The binder covered a patch of Paenibacillus phosphoglycerate mutase where the exposed edge of a β-sheet lay beside two helices and their adjoining loops. A minibinder of 63 residues, it met this surface with a short strand and two helices of its own. None of the designs was made or assayed, and all structures and binding outcomes were computed.

Target sequence: MSLGLVRHFRVEHKPERTWLTGEQFNLWIQGYETAPIQQPGHKSNLQKWDICLCSDQVRAVHTASYFDAQEFVYTEQLREIGIAALGFGRFKLSRLRLPLACWLVLARLSWAAGHPSQPERRAAVLQRARTVVDSLVPEAEAAASEGRVLIVSHGAFMRVLDKELRRRGYKAERMGYPRNGQLYLYEKQ

Starting binder sequence: MDVTRIRGGDSGAFFSLFKRILLRDYREGRISRERLRAWVELLRRRHPRLARRYVAEFERALR

Backbone model:
Amino acid sequence: MSLGLVRHFRVEHKPERTWLTGEQFNLWIQGYETAPIQQPGHKSNLQKWDICLCSDQVRAVHTASYFDAQEFVYTEQLREIGIAALGFGRFKLSRLRLPLACWLVLARLSWAAGHPSQPERRAAVLQRARTVVDSLVPEAEAAASEGRVLIVSHGAFMRVLDKELRRRGYKAERMGYPRNGQLYLYEKQ
Amino acid sequence: MDVTRIRGGDSGAFFSLFKRILLRDYREGRISRERLRAWVELLRRRHPRLARRYVAEFERALR
């Protein structure tokens, strides 16, 4: 039995400015969510899968189309973690300009701390991840004729999935922050 | 928990799902006209036969 995790292929979406307000960062996030993926090489088609569990976000759905699986299952449970600029809306951050990377770090740290500026609460993310690992994955493994299950999801959410999978006895090399299109393999004895 | 299941190799079912997602996002304002055109062009290159079957629907949405 093998379980694979893949982060969707790279999206081409650059900010219009080097230094962004929080409002411009939030607009960039919206544009990123629907931007087309970059065309991959054919290395993504090296392995056959029985069941592919896929986020229902367009960048993940398109990524999954490059994989060979007997059945595809699309679900909102695999969506990326929702983030926003740090603050209580734009009123407190209207004058602050930061590079994109700084906004991303602040948003990720704020989410980890449970800051109310973030649109998706930590508890809700953990609940989605547990639904995936405790319900969707076992159902897919039981239905998989050769025991080959693929998950196509997103960078931040996959880090949460990795932790929950390891807590349930899955073993894999260290993921870190997942690279686009890279396959991360897990096994459970 | 609602999920959508599609058999591998069922290109028609996949394209129909992908079309529904793109058009939904366009109608709800999450994807711009220019962005939708970029997706349609990518689909035309990736799935030329299927894209020809559905191009009129995208063109009506883009009008």
């Amino acid at each position: 039995m093998s379980l694979g995790l893949v982060r969707h292929f790279r999206v081409e979406h650059k900010p219009e400015r080097t230094w962004l307000t929080g409002e411009q960062f939030n607009l960039w996030i919206q544009g990123y969510e629907t931007a087309p993926i970059q065309q991959p090489g054919h290395k993504s088609n090296l392995q056959k899968w029985d069941i592919c569990l896929c986020s229902d976000q367009v960048r993940a759905v398109h990524t999954a189309s490059y994989f060979d699986a007997q059945e595809f299952v699309y679900t909102e449970q695999l969506r990326e973690i929702g983030i926003a600029a740090l603050g209580f809306g734009r009123f407190k951050l209207s004058r602050l300009r930061l590079p994109l990377a700084c906004w991303l770090v602040l948003a990720r740290l704020s989410w980890a701390a449970g800051h109310p500026s973030q649109p998706e609460r930590r508890a809700a993310v953990l609940q989605r991840a547990r639904t995936v690992v405790d319900s969707l994955v076992p159902e897919a493994e039981a239905a998989a004729s050769e025991g080959r299950v693929l998950i196509v999801s997103h960078g931040a959410f996959m880090r949460v999935l990795d932790k929950e999978l390891r807590r349930r006895g899955y073993k894999a090399e260290r993921m870190g922050y997942p690279r686009n299109g890279q396959l991360y393999l897990y096994e459970k004895q | 928990m609602d999920v959508t299941r599609i058999r591998g190799g069922d290109s028609g079912a996949f394209f129909s799902l992908f079309k529904r997602i793109l058009l939904r996002d366009y109608r709800e304002g999450r994807i711009s006209r220019e962005r939708l055109r970029a997706w349609v062009e990518l689909l035309r290159r990736r799935h030329p036969r299927l894209a020809r079957r559905y191009v009129a629907e995208f063109e009506r949405a883009l009008r």

Each round applied substitutions to the current lead, the best binder up to that point.

## Round 1: T4I/I6V/G8L/W39N

Carrying T4I/I6V/G8L/W39N, the binder was predicted to bind worse than the starting design, which remained the lead. W39, on the binder's second helix, had hydrogen-bonded to the backbone of target T34 while resting against A35, P36, V58 and H62. Asparagine kept that bond and added one to target H62, but gave up the nonpolar contacts. Binder positions 4, 6 and 8 retained their backbone bonds to the target. Losing the broad indole ring was a plausible cause, although it was not examined alone.

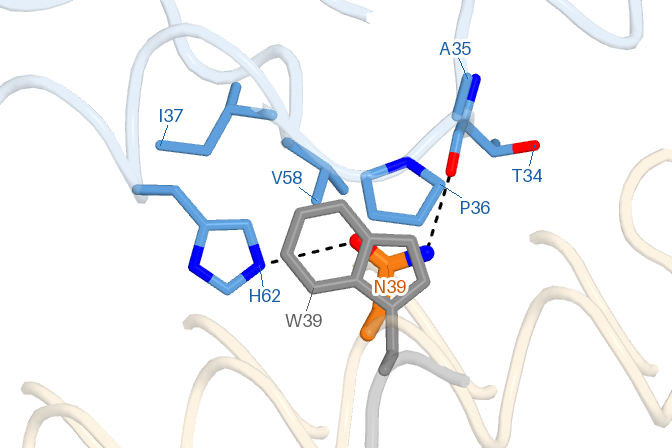
W39N among target T34, A35, P36, V58 and H62, with the old side chain gray, the new one orange and target residues blue. Here and below, any dashes link polar atoms that lie close in one sampled model; a bond that most other predictions lack is treated as absent in the text.

## Round 2: L17F

The main point about L17F was that it strengthened the modelled interaction. Leucine at this position in the first helix had touched target Y74, whereas phenylalanine reached both Y74 and V61. Binder I21 also gained contact with target V61. The larger ring probably filled the space between the target's strand and helix more completely, outweighing hydrogen bonds lost by binder R35 and R46. This variant became the current lead.

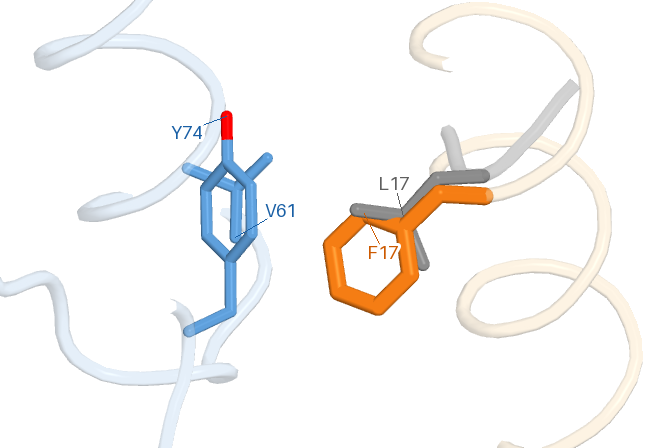
L17F beside target V61 and Y74.

## Round 3: M1W/R7S/G8F/R24Y

For M1W/R7S/G8F/R24Y, the computed verdict was strongly detrimental, and the variant was discarded. In the lead, binder M1 had lain against target T131 and L136, binder G8 had made a backbone bond to target Q70, and binder R7 was peripheral. R24, on the first helix, had formed a salt bridge with target D56, which tyrosine could not reproduce. The variant could not be placed reliably on the target, so its contacts offered no explanation.

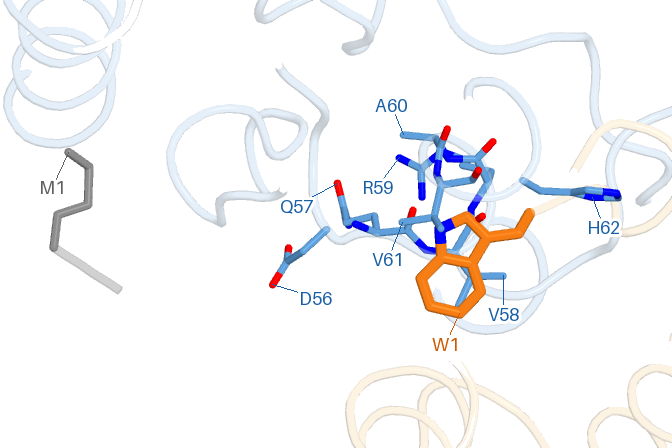
M1W with the variant laid onto the earlier design's pose, shown with target residues D56 to H62.

## Round 4: F17L/W39Y/L42R

With F17L/W39Y/L42R, the binder was expected to bind far worse than the current lead, which was retained. Leucine at position 17 no longer reached target V61, and tyrosine at 39 made no stable contact where tryptophan had made many. Position 42, on the second helix, only grazed the target before and after, while binder I21 lost target V58 and V61. The combined changes appeared to dismantle much of the hydrophobic centre of the interface.

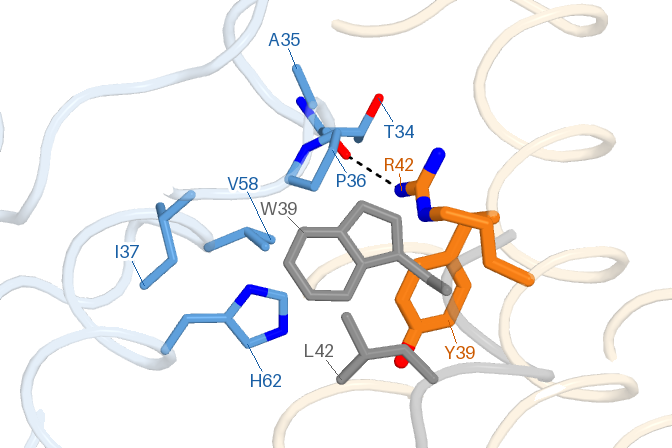
W39Y and L42R near target T34, P36, V58 and H62.

## Round 5: T4V/I6V/I31M/R46E

The effect of T4V/I6V/I31M/R46E was to strengthen the predicted interaction, and all four substitutions were carried forward. Both strand valines preserved the backbone pairing with target F72 and Y74, and methionine in the binder's loop touched target T34 as isoleucine had. The clearest difference lay on the second helix, where E46 hydrogen-bonded to target H62 and Y66, which arginine had only brushed. These bonds or valine's preference for β-strands may have helped, but their contributions could not be separated.

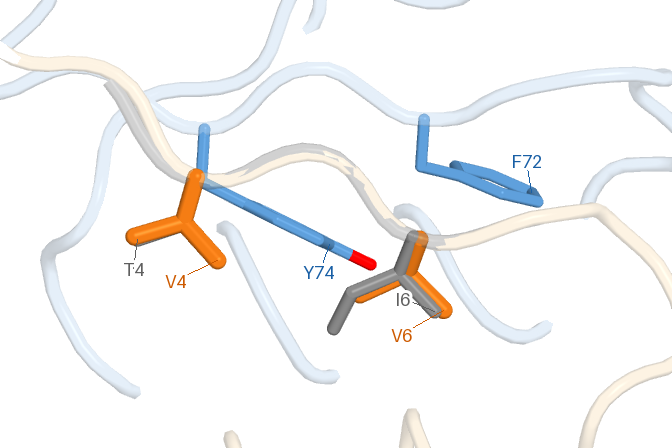
I6V and T4V alongside target F72 and Y74.

## Round 6: D2S/V3L/V6L/R24Y

The D2S/V3L/V6L/R24Y variant was judged highly detrimental to predicted binding, leaving the lead unchanged. Binder D2 had contributed little contact, but V3 and V6 had leaned on target V73 and Y74, respectively. Binder R24 had held target D56 through both a salt bridge and a hydrogen bond to its backbone. No trustworthy bound arrangement emerged. Because round 3 also included R24Y, loss of the charge pair was a reasonable suspect, though an unproven one.

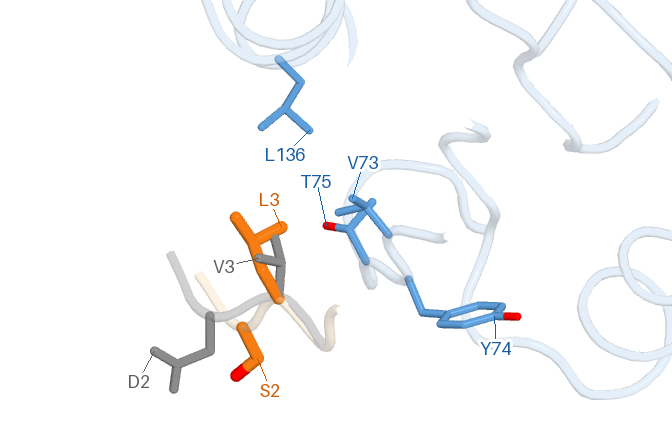
V3L and D2S near target V73, Y74, T75 and L136.

## Round 7: V3Y/R5N/E46T

Bearing V3Y/R5N/E46T, the binder was modelled as binding far worse than the current lead and was set aside. Asparagine at strand position 5 lost arginine's salt bridge to target E71 and scarcely reached V73. Binder Y3 extended to target T75 and L136, while binder M1 lost target T131 and L136. T46 kept a hydrogen bond to target H62 but not to Y66. The added contacts, including some from binder W39 and L42, apparently could not offset these losses.

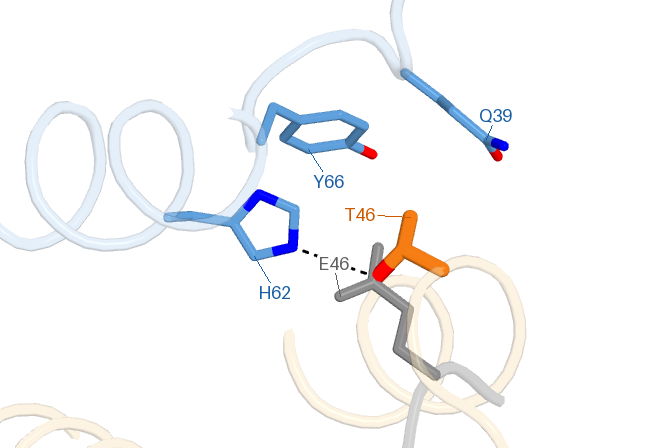
E46T with target Q39, H62 and Y66.

## Round 8: F14L/F17Y/A38E

What mattered about F14L/F17Y/A38E was that it improved the computed interaction, giving a new lead. On the first helix, position 14 exchanged target V61 and S65 for F72, while Y17 kept the contacts of phenylalanine. On the second, E38 settled against target P36, which alanine had hardly reached, and binder L42 joined it there. Better coverage of this proline may have helped compensate for the lost bond between binder E46 and target H62.

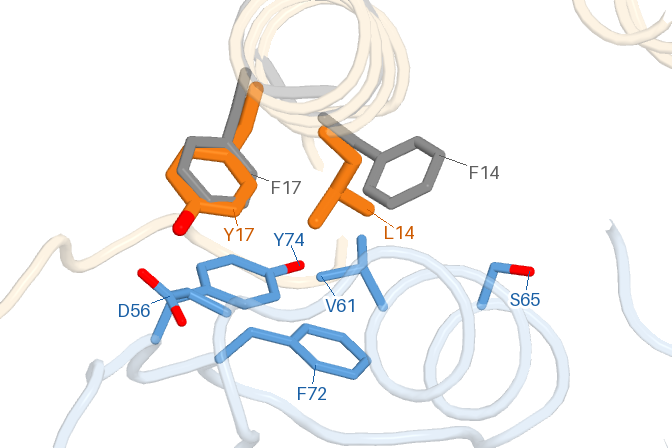
F17Y and F14L among target V61, S65, F72 and Y74.

## Round 9: Y17F

Assessed alone, Y17F was essentially inconsequential for predicted binding, and the lead kept tyrosine. Either ring contacted target V61 and Y74. The hydroxyl therefore seemed dispensable, suggesting that the previous gain had come from F14L, A38E or both.

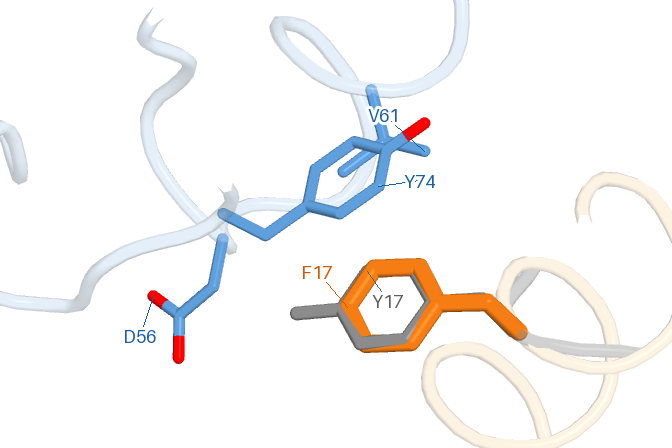
Y17F beside target D56, V61 and Y74.

## Round 10: R35N

Carrying R35N, the binder was predicted to bind less well than the current lead, so arginine stayed. From the second helix, R35 had hydrogen-bonded to target H13 and the backbone of G31 while lying along T34 and A35. Asparagine offered only a bond to target T34, and binder L42 lost target P36. Although hydrogen bonds appeared elsewhere, the site seemed to favor arginine's long stem and distant hydrogen-bond donors.

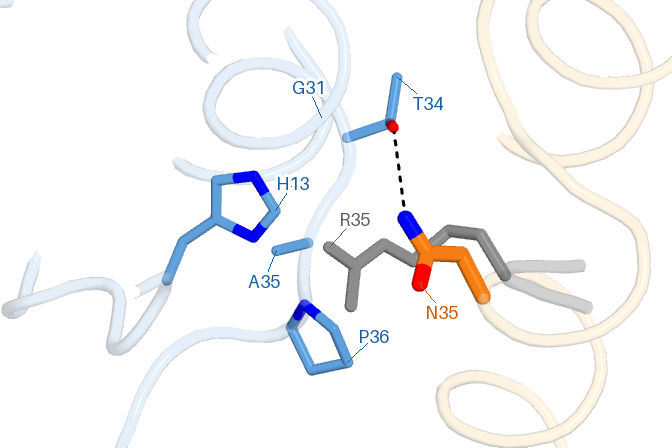
R35N among target H13, G31, T34 and A35.

## Round 11: V3I/G9D/Y17F

The V3I/G9D/Y17F combination left the modelled interaction much as it was and was not adopted. Isoleucine at loop position 3 only skimmed target V73 and nearby residues, where valine had made firmer contact. Loop position 9 had no persistent partner as either glycine or aspartate, and F17 again reached target V61 and Y74. These mild or peripheral changes appeared to be tolerated.

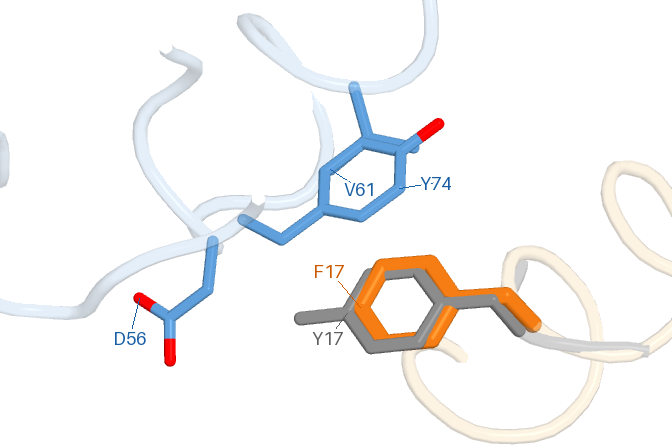
Y17F with target D56, V61 and Y74.

## Round 12: V6M/Y17W/E38W

The computed verdict on V6M/Y17W/E38W was severely detrimental, and the lead stood. M6 retained the strand contacts and W38 still met target P36, but W17 kept only target Y74, losing V61. Binder L14 and L42 also parted from target F72 and P36, respectively. Three bulkier side chains may together have disturbed a close fit.

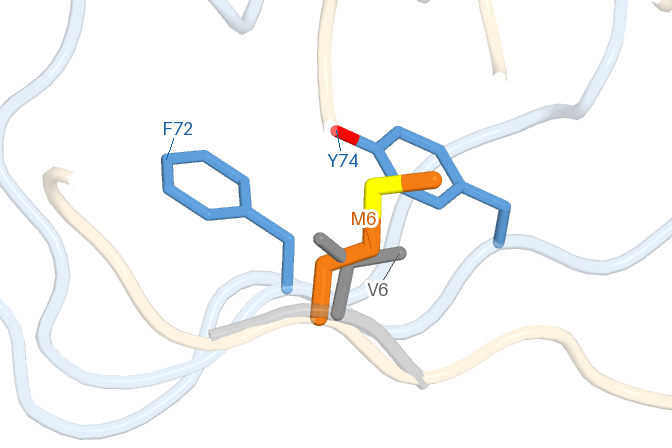
V6M beside target F72 and Y74.

## Round 13: R35F

With R35F, the binder was expected to bind far worse than the current lead and was rejected. No dependable placement on the target was found. Phenylalanine could supply neither of arginine's hydrogen bonds to target H13 and G31. Taken with the smaller penalty for asparagine, this implied that position 35 needed polarity as well as reach.

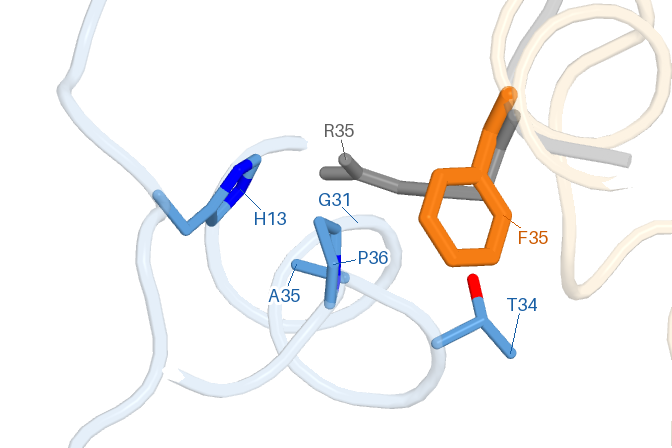
R35F among target H13, G31, T34 and A35.

## Round 14: R5T/V6R/E46H

The consequence of R5T/V6R/E46H was a greatly weakened predicted interaction, so the lead was kept. The binder shifted on the target. Position 5 lost its salt bridge to target E71, and positions 4 and 6 lost their backbone bonds to target Y74 and F72. Binder G9 paired with target F72 instead, and H46 engaged target Q39. Removing one arginine and placing another at a nonpolar position probably disrupted the strand's alignment.

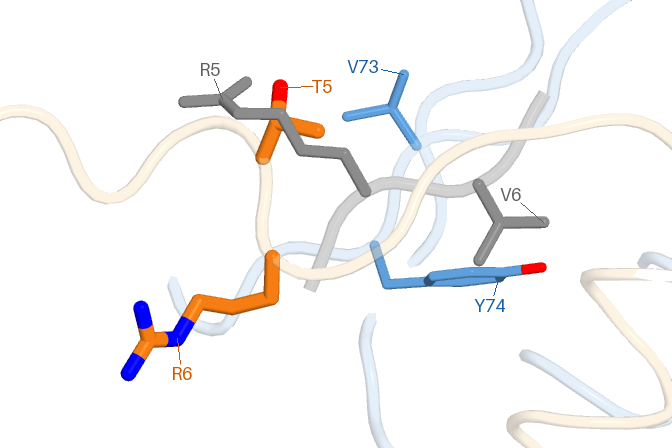
R5T and V6R near target V73 and Y74, with the old binder laid onto the new pose.

## Round 15: Y17F/I21V/W39Q

The Y17F/I21V/W39Q variant proved detrimental to computed binding and was not carried forward. Q39 bonded to the backbone of target T34 and A35 and touched P36, but lacked tryptophan's contacts with V58 and H62. V21, on the first helix, still met target V58. Since Y17F alone had been neutral, the cost likely arose from W39Q, I21V or both.

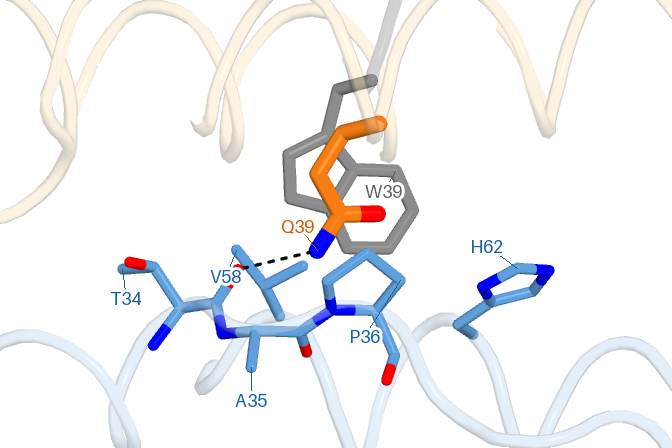
W39Q among target T34, A35, P36, V58 and H62.

## The resulting design

The best design was the lead established in round 8, which was predicted to bind far better than the starting binder. It differed from the start by T4V/I6V/F14L/L17Y/I31M/A38E/R46E.

Final binder sequence: MDVVRVRGGDSGALFSYFKRILLRDYREGRMSRERLREWVELLRREHPRLARRYVAEFERALR

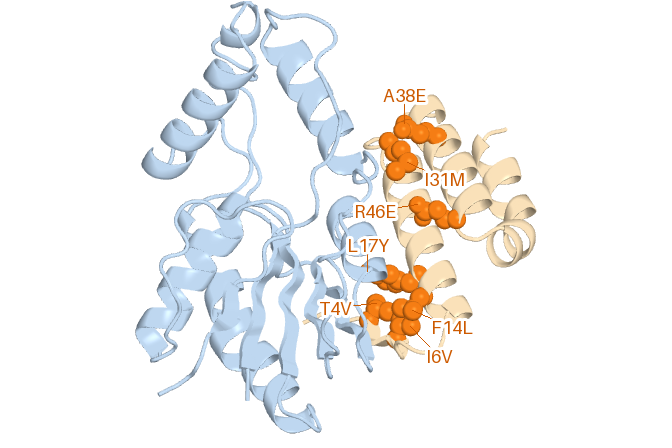
The final complex, with the target pale blue, the binder pale orange and side chains that differ from the start as orange spheres.

The predictions favored a binder strand paired with target F72 and Y74, with compact valines at positions 4 and 6 and an arginine at 5 facing target E71. On the first helix, they favored phenylalanine or tyrosine at 17 to span target V61 and Y74, supported by nonpolar F18, I21 and L22 around target V58, and by R24 opposite target D56. On the second, they favored R35 for its long polar reach and W39 for combining a hydrogen bond with broad nonpolar contact, while E38 and L42 covered target P36.

The evidence was most direct at binder positions 17 and 35, where single substitutions argued against leucine at the former and against asparagine or phenylalanine at the latter. From combined substitutions, the predictions also discouraged replacing W39, removing the arginines at 5 or 24, and placing long or charged side chains at 6 or tryptophan at 17.